# Substitutions in a minibinder against a Devosia glutaredoxin

The surface covered by the binder was a patch of loops, bordered by helices and a little strand, on a glutaredoxin family protein from Devosia sp. All structures and effects on binding described here were computed with a model, and none was measured.

Target sequence: MQTSSSPHIELYTTPTCPDCRQLKLWFEQMGVVYVEHDLTQPDVAERARARTGVRVAPITVIGSKVYYGTHDAQRLKLRQDWPALFGRGA

Starting binder, 89 residues: MRIRFYLIDIDEELKKIIIKAAENYLEELKKKYKNVSFKHERNQFIFYGSDEDIVEDVYKFHEKAIEIINERGSKKFGQLNIVIEDDDQ

Folding the sequences together gives this model.
């Protein structure tokens, strides 16, 4: 079952980031759409800092929730939050 | 086993602070584990241990290191990558 309506996922990355690559692959495997923002662009970096307070890539933002850390640490937290973020309906 | 941290695109002063924090954390690890040691270079540091349970504690340090970076207000974004390497038997 797939849904055409899913939460807005924003991923902040840098070009040579192994954890960022792993997170993108995982989101794609889960069948979710995300918007990627390049932190090497100064305006993107400034907005990400103001929005999240985080200074280390990768950063995942969904609504008011901010996830950071290694790709596996983020995935664990995202799995725990998944029902609340994506609902129970299919 | 070896747990290697890579410091990527992180200011030099901030790298020194993080490595010093890792040295202090080693002293906490020594209270829990017998065969623990540590080595650092300019852009990486390594925790050594014989007990696999140490991995969870080292991931806790990773979170603390990110908090240090966040609090210091760095203008650019860096990476703090972890690689876990098993020793041969």
């Amino acid at each position: 079952m797939q849904t055409s309506s899913s939460p807005h996922i924003e991923l902040y990355t840098t070009p040579t980031c192994p954890d960022c690559r792993q997170l993108k692959l995982w989101f794609e495997q889960m069948g979710v759409v995300y918007v990627e923002h390049d932190l090497t662009q100064p305006d993107v970096a400034e907005r990400a800092r103001a929005r999240t307070g985080v200074r280390v890539a990768p950063i995942t933002v969904i609504g008011s929730k901010v996830y950071y850390g290694t790709h596996d640490a983020q995935r664990l937290k995202l799995r725990q939050d998944w029902p609340a973020l994506f609902g129970r309906g299919a | 086993m070896r747990i290697r941290f890579y410091l990527i695109d992180i200011d030099e002063e901030l790298k020194k602070i993080i490595i010093k924090a890792a040295e202090n954390y080693l002293e906490e690890l020594k209270k829990k584990y017998k065969n623990v040691s540590f080595k650092h270079e300019r852009n990486q540091f390594i925790f050594y241990g014989s007990d696999e349970d140490i991995v969870e504690d080292v991931y806790k340090f990773h979170e603390k290191a990110i908090e240090i970076i966040n609090e210091r207000g760095s203008k650019k974004f860096g990476q703090l990558n972890i690689v876990i390497e098993d020793d041969d038997q």

At the start, the binder's second helix lay against target Val54, Val56 and the stretch from Tyr68 to Asp72. The following loop set Phe77 among target Leu39, Ala45, Ala48, Arg49, Val54, Arg55, Val56 and Ile59, while the fourth strand reached target Thr14, Thr16, Cys17 and Thr70. Each round altered the best design so far, called the template, and was compared with it.

## Round 1: K75D

Replacing the binder's loop residue Lys75 with aspartate gave a predicted gain. Both residues hydrogen-bonded to target Arg49 through their backbone, and binder Phe77 lost its packing on target Val56. The contacts did not explain the gain, though a negative side chain may suit the neighbourhood of an arginine better than a positive one. This design became the template.

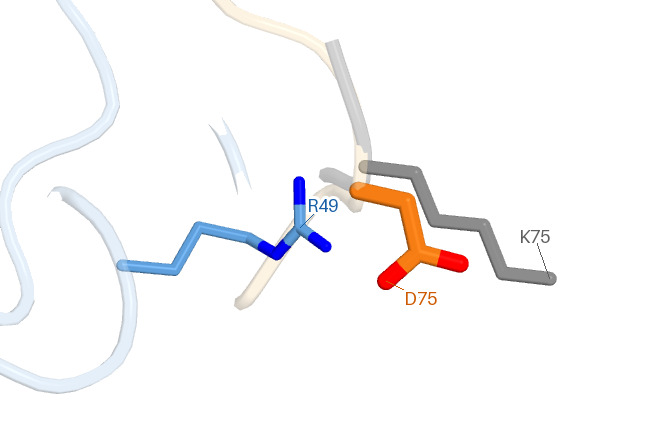
K75D beside target Arg49, with the old side chain in gray, the new one in orange and the target in blue. Each close-up shows one of several predicted models, with close polar atoms joined by dashes; some don't hold up in repeat predictions, and the text doesn't count them.

## Round 2: S74G

With glycine in place of Ser74, in the same loop, the modelled interface deteriorated. The backbone hydrogen bond to target Arg55 survived, and binder Asn70 and Phe77 even added contacts. The cost may have come from a more flexible loop. Ser74 stayed.

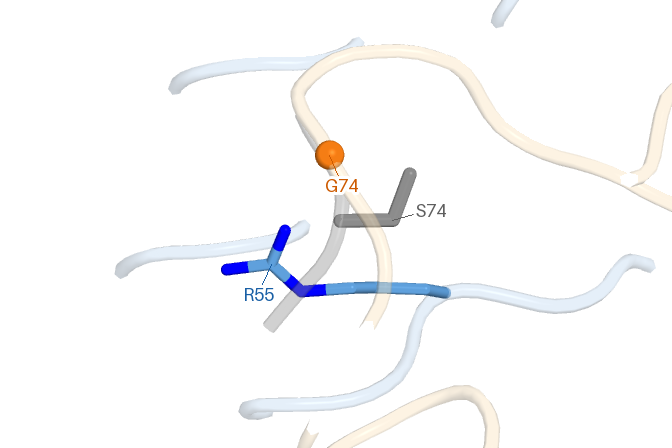
S74G near target Arg55.

## Round 3: F77L and G78E

Changing the loop residues Phe77 to leucine and Gly78 to glutamate brought a large predicted loss, and the model could no longer place the binder reliably. Phe77 had filled a largely hydrophobic pocket, while Gly78 had formed backbone hydrogen bonds with target Arg55 and Ala57. Leucine might underfill the pocket, or glutamate might crowd the backbone pairing. The effects could not be separated, and neither substitution was kept.

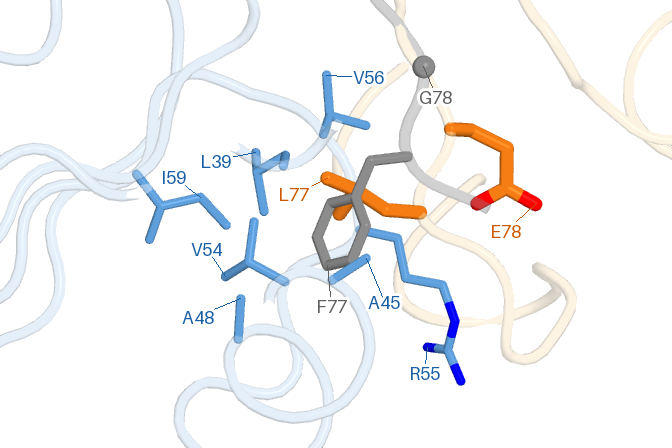
F77L and G78E with target Leu39, Ala45, Ala48, Val54, Arg55, Val56 and Ile59.

## Round 4: K76Y

Tyrosine at loop position 76 was predicted to impair binding severely. The original lysine had only grazed target Arg55, so its contacts did not explain why the variant lacked a dependable pose. An aromatic ring may have disturbed the loop next to Phe77. The template was unchanged.

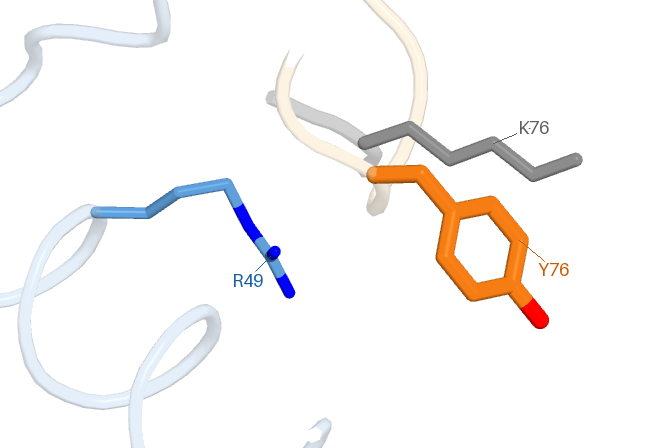
K76Y near target Arg49.

## Round 5: H62F

Exchanging His62, in the second helix, for phenylalanine was expected to hurt badly. Histidine had rested on target Thr70, whereas the variant had no convincing placement. The smaller, polar ring may fit better beside threonine, and it was retained.

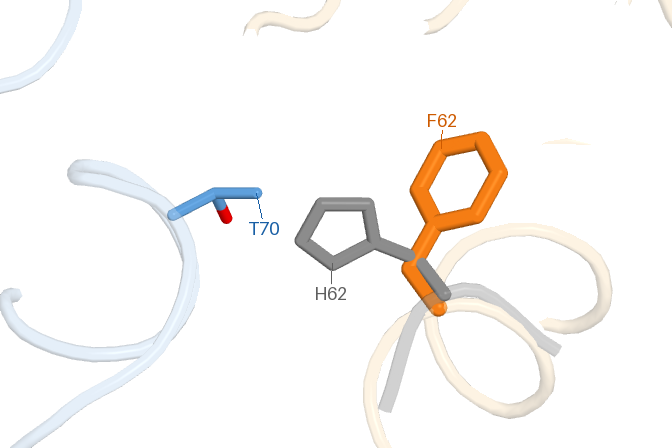
H62F beside target Thr70.

## Round 6: Q79E

A predicted loss followed when Gln79, on the fourth strand, became glutamate. The new residue still hydrogen-bonded to target Thr14 and packed on Cys17, and binder Asp75 gained a salt bridge with target Arg49. The contacts therefore gave no clear cause, but a negative charge may be unwelcome near target Asp19. Glutamine remained for the next round.

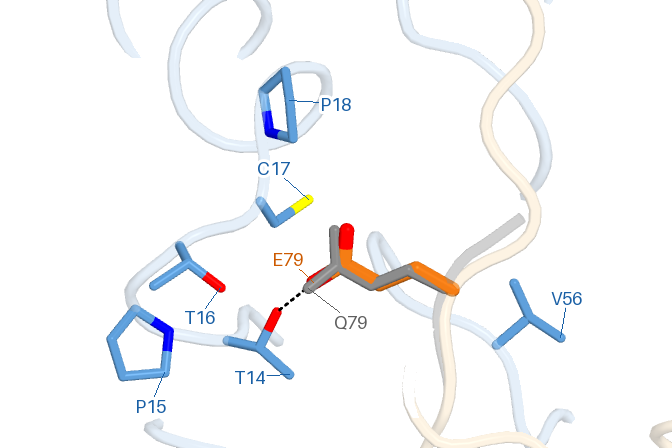
Q79E with target Thr14, Thr16, Cys17, Pro18 and Val56.

## Round 7: D9N and Q79N

The modelled interface improved when Asp9 and Gln79 both became asparagine. Position 9, in a loop, had no lasting target contact before or after. Asn79 gave up the bond to target Thr14, but packed on Cys17 and Asp19 and hydrogen-bonded to Asp19 and the Ala57 backbone.

Elsewhere, binder Ile8 gained packing on target Pro18, and binder Asn81 a hydrogen bond to target Asp19. Binder Phe77 traded target Ala48 for Val56, and binder Gly78 lost its bond to target Arg55. The shorter amide plausibly suited this polar spot, although neither substitution was tested alone. Both entered the template.

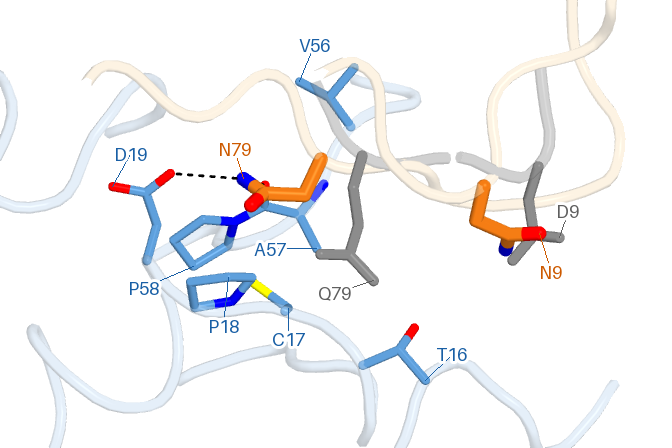
Q79N and D9N with target Thr16, Cys17, Pro18, Asp19, Val56, Ala57 and Pro58.

## Round 8: N81Y

Tyrosine in place of Asn81, on the fourth strand, was expected to help. Asparagine had packed on target Pro18 and hydrogen-bonded to Asp19; tyrosine gave up that bond and packed on both. Aromatic rings often sit well against proline, which may have outweighed the lost bond. Tyr81 was carried forward.

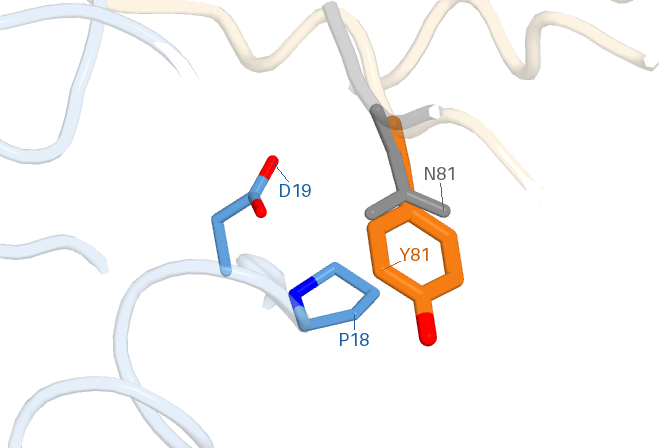
N81Y beside target Pro18 and Asp19.

## Round 9: Y81W

Enlarging Tyr81 to tryptophan produced a large predicted loss. Where tyrosine had covered target Pro18 and Asp19, tryptophan left the binder without a reliable pose. The site may accommodate a single ring but not a fused pair, so tyrosine stayed.

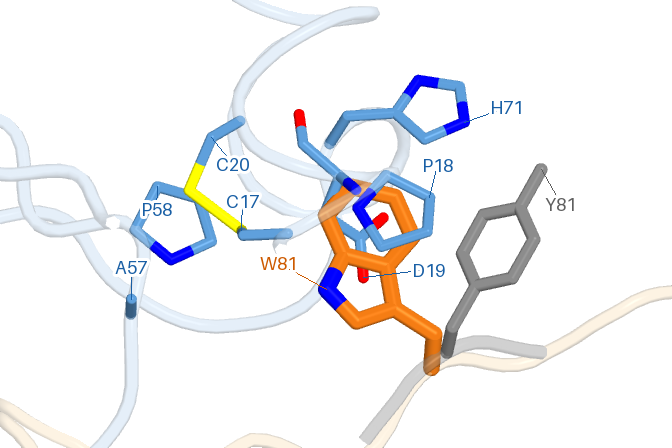
Y81W, laid onto the earlier design's pose, with target Cys17, Pro18, Asp19, Ala57 and His71.

## Round 10: S74R

With arginine at loop position 74, the modelled interface deteriorated sharply. Serine had lightly brushed target Arg49 and Arg55, while arginine found no steady partner. The binder shifted, and its Tyr59 and His62 lost contacts with target Gly69, Thr70 and Asp72. A long cation may have been repelled by the target's arginines. Since glycine had also fared worse, serine's size and backbone preferences probably mattered too, and it was kept.

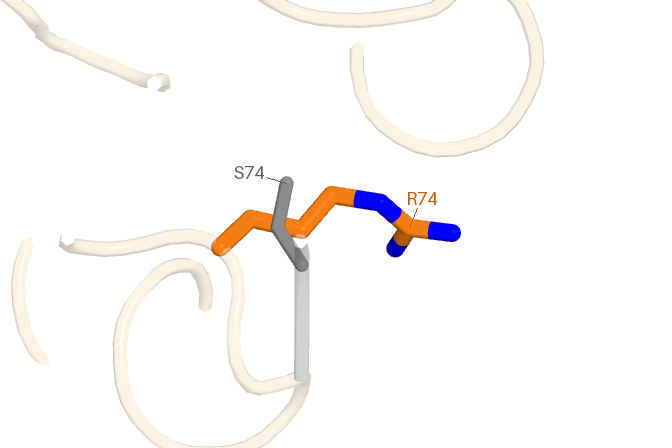
S74R, with the old binder laid onto the new pose and no target residue close enough to be drawn.

## Round 11: I82D

Substituting aspartate for Ile82, on the fourth strand, was predicted to impair binding greatly. Aspartate kept the packing on target Thr70 and added a hydrogen bond to it, but placed a negative charge close to target Asp19 and Asp72. Binder residues 77 to 79 gained contacts, while Ile8 and Tyr59 lost theirs with target Pro18, Thr70 and Asp72. Repulsion probably outweighed the new bonds. Ile82 remained.

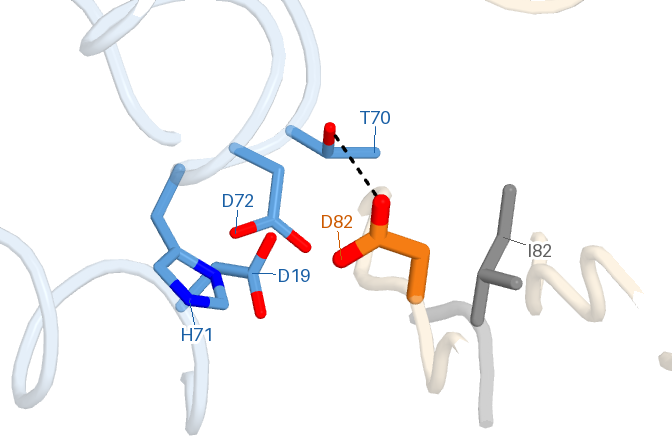
I82D with target Asp19, Thr70, His71 and Asp72.

## Round 12: S74V and L80Q

Valine at loop position 74, together with glutamine at strand position 80, gave a large predicted loss. No trustworthy pose emerged, although Ser74 had been peripheral and Leu80 had only skimmed target Asp19, Val56 and Thr70. Branched valine might have strained the loop, or glutamine might have weakened the binder's own packing. Both were discarded.

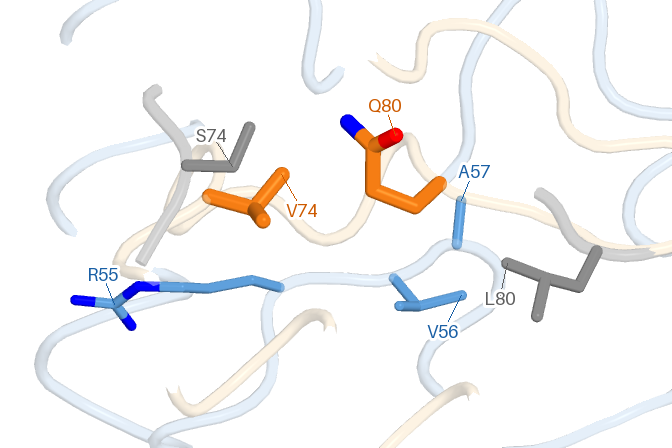
L80Q and S74V, laid onto the earlier design's pose, with target Arg55, Val56 and Ala57.

## Round 13: N70K and N79D

The pairing of lysine at helix position 70 with aspartate at strand position 79 was expected to hurt severely, and the binder's placement became uncertain. Asn70 had packed on target Val54 and hydrogen-bonded to the Arg55 backbone, so lysine would bring a positive charge near that arginine. Asp79 would face target Asp19 without the amide that had donated a hydrogen bond. Either could have been responsible, and both asparagines stayed.

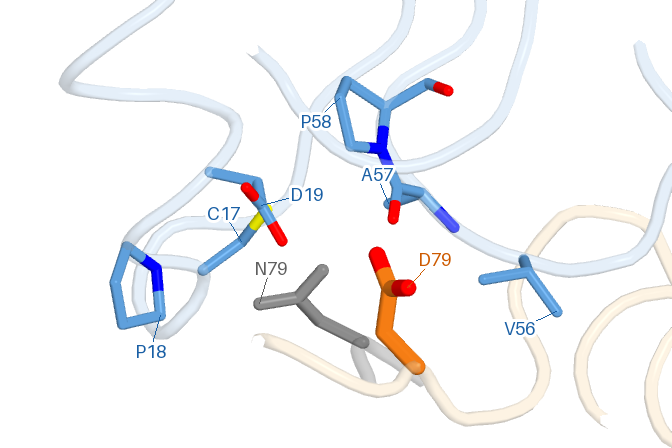
N79D, laid onto the earlier design's pose, with target Cys17, Pro18, Asp19, Val56, Ala57 and Pro58.

## Round 14: Y59K

The modelled interface deteriorated markedly when Tyr59, in the second helix, became lysine. Tyrosine had packed on target Thr70 and hydrogen-bonded to Asp72, whereas lysine held no steady contact despite its complementary charge. Binder Glu67 and Glu71 gained contacts, but His62, Ile66 and Ile69 lost packing. The rigid ring probably helped to seat the helix, and it was retained.

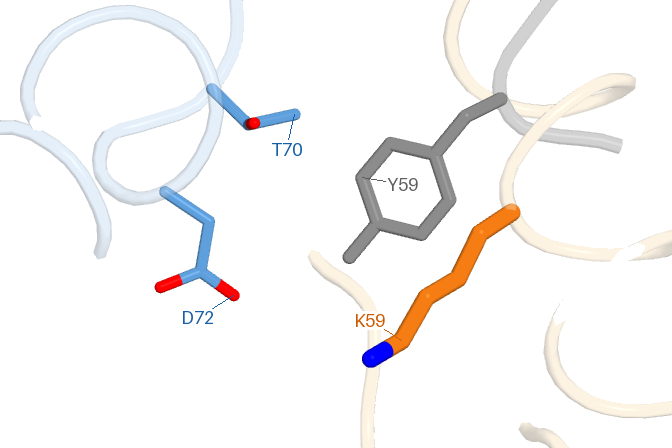
Y59K with target Thr70 and Asp72.

## Round 15: F77M

Methionine in place of the loop's Phe77 caused a large predicted loss. It made no stable contact with the pocket, and the binder moved, losing packing at its Ile8, Tyr59 and Ile69. Hydrophobicity alone was apparently insufficient: the pocket seemed to need a broad, flat ring, in keeping with the leucine variant of round 3. Phe77 stayed.

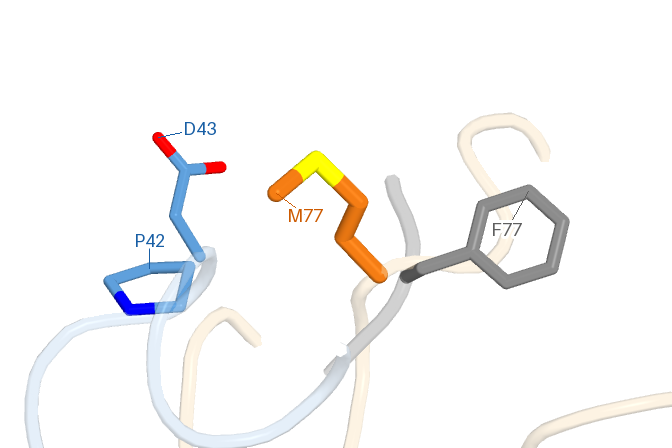
F77M, with the old binder laid onto the new pose, near target Pro42 and Asp43.

## Round 16: I66L

Swapping Ile66, in the second helix, for leucine was predicted to impair binding substantially. Isoleucine had packed on target Val56 and Tyr68, but leucine made only glancing contact with Val56 and Gly69. The pose shifted, and binder Tyr59 and His62 lost contacts. Because these side chains are isomers, the branch position probably determined the fit. The template kept isoleucine.

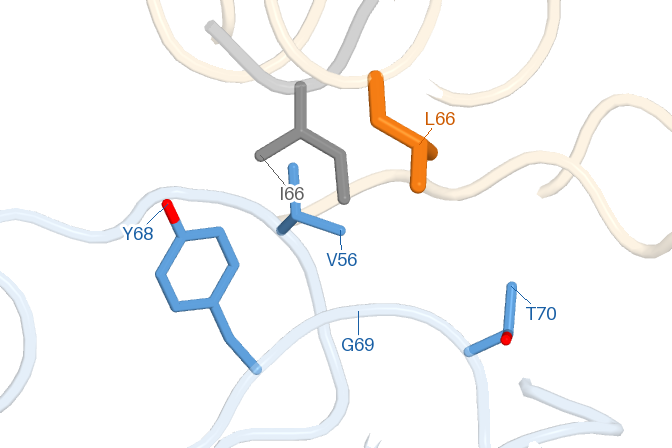
I66L with target Val56, Tyr68, Gly69 and Thr70.

## Round 17: H62Y

Tyrosine at helix position 62 led to a large predicted loss. Like histidine, it packed on target Gly69 and Thr70, and it added a hydrogen bond to the Thr70 backbone. However, binder Tyr59 lost its contacts with target Thr70 and Asp72, and binder Asn70 left target Val54. Together with H62F, this suggested that a six-membered ring fitted poorly here, with or without a polar group. His62 was kept.

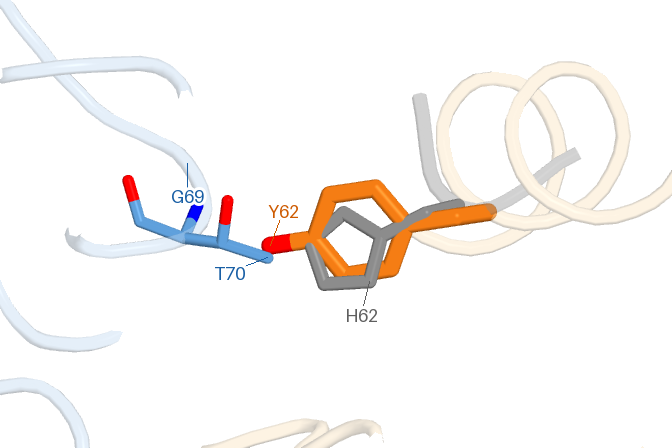
H62Y beside target Gly69 and Thr70.

## The final design

The best design came from round 8 and carried D9N, K75D, Q79N and N81Y. Its interface was modelled with confidence, and its predicted binding was far better than that of the start.

Final sequence: MRIRFYLINIDEELKKIIIKAAENYLEELKKKYKNVSFKHERNQFIFYGSDEDIVEDVYKFHEKAIEIINERGSDKFGNLYIVIEDDDQ

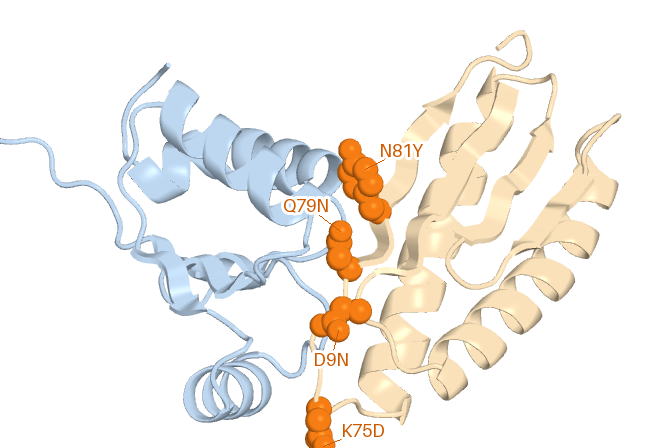
The final complex, with the target in pale blue, the binder in pale orange and the side chains that differ from the start as orange spheres.

## What the predictions favored on this target

In the binder's loop, the predictions favored phenylalanine at 77, filling the pocket lined by target Leu39, Ala45, Arg49, Arg55, Val56 and Ile59. Next to it, Gly78 paired with the target's Ala57 backbone. Serine at 74 and lysine at 76 were preferred to the alternatives tried, despite their slight contacts, and aspartate was preferred to lysine at 75.

Along the binder's helix, they favored tyrosine at 59 for target Thr70 and Asp72, compact histidine at 62, and β-branched isoleucine at 66 for target Val56 and Tyr68. Binder Ile69 and Asn70 completed this face, though neither was tested alone.

On the binder's fourth strand, they favored a neutral amide at 79, with asparagine in the best design, tyrosine at 81 over target Pro18, and isoleucine at 82 against target Thr70. Binder Ile8 added packing on target Thr16 and Pro18.

The predictions argued against acidic side chains near target Asp19 and Asp72, positive ones at binder positions 74 and 75, larger rings at 62 and 81, and aliphatic replacements for Phe77. An added hydrogen bond was not enough when contacts elsewhere on the helix were lost.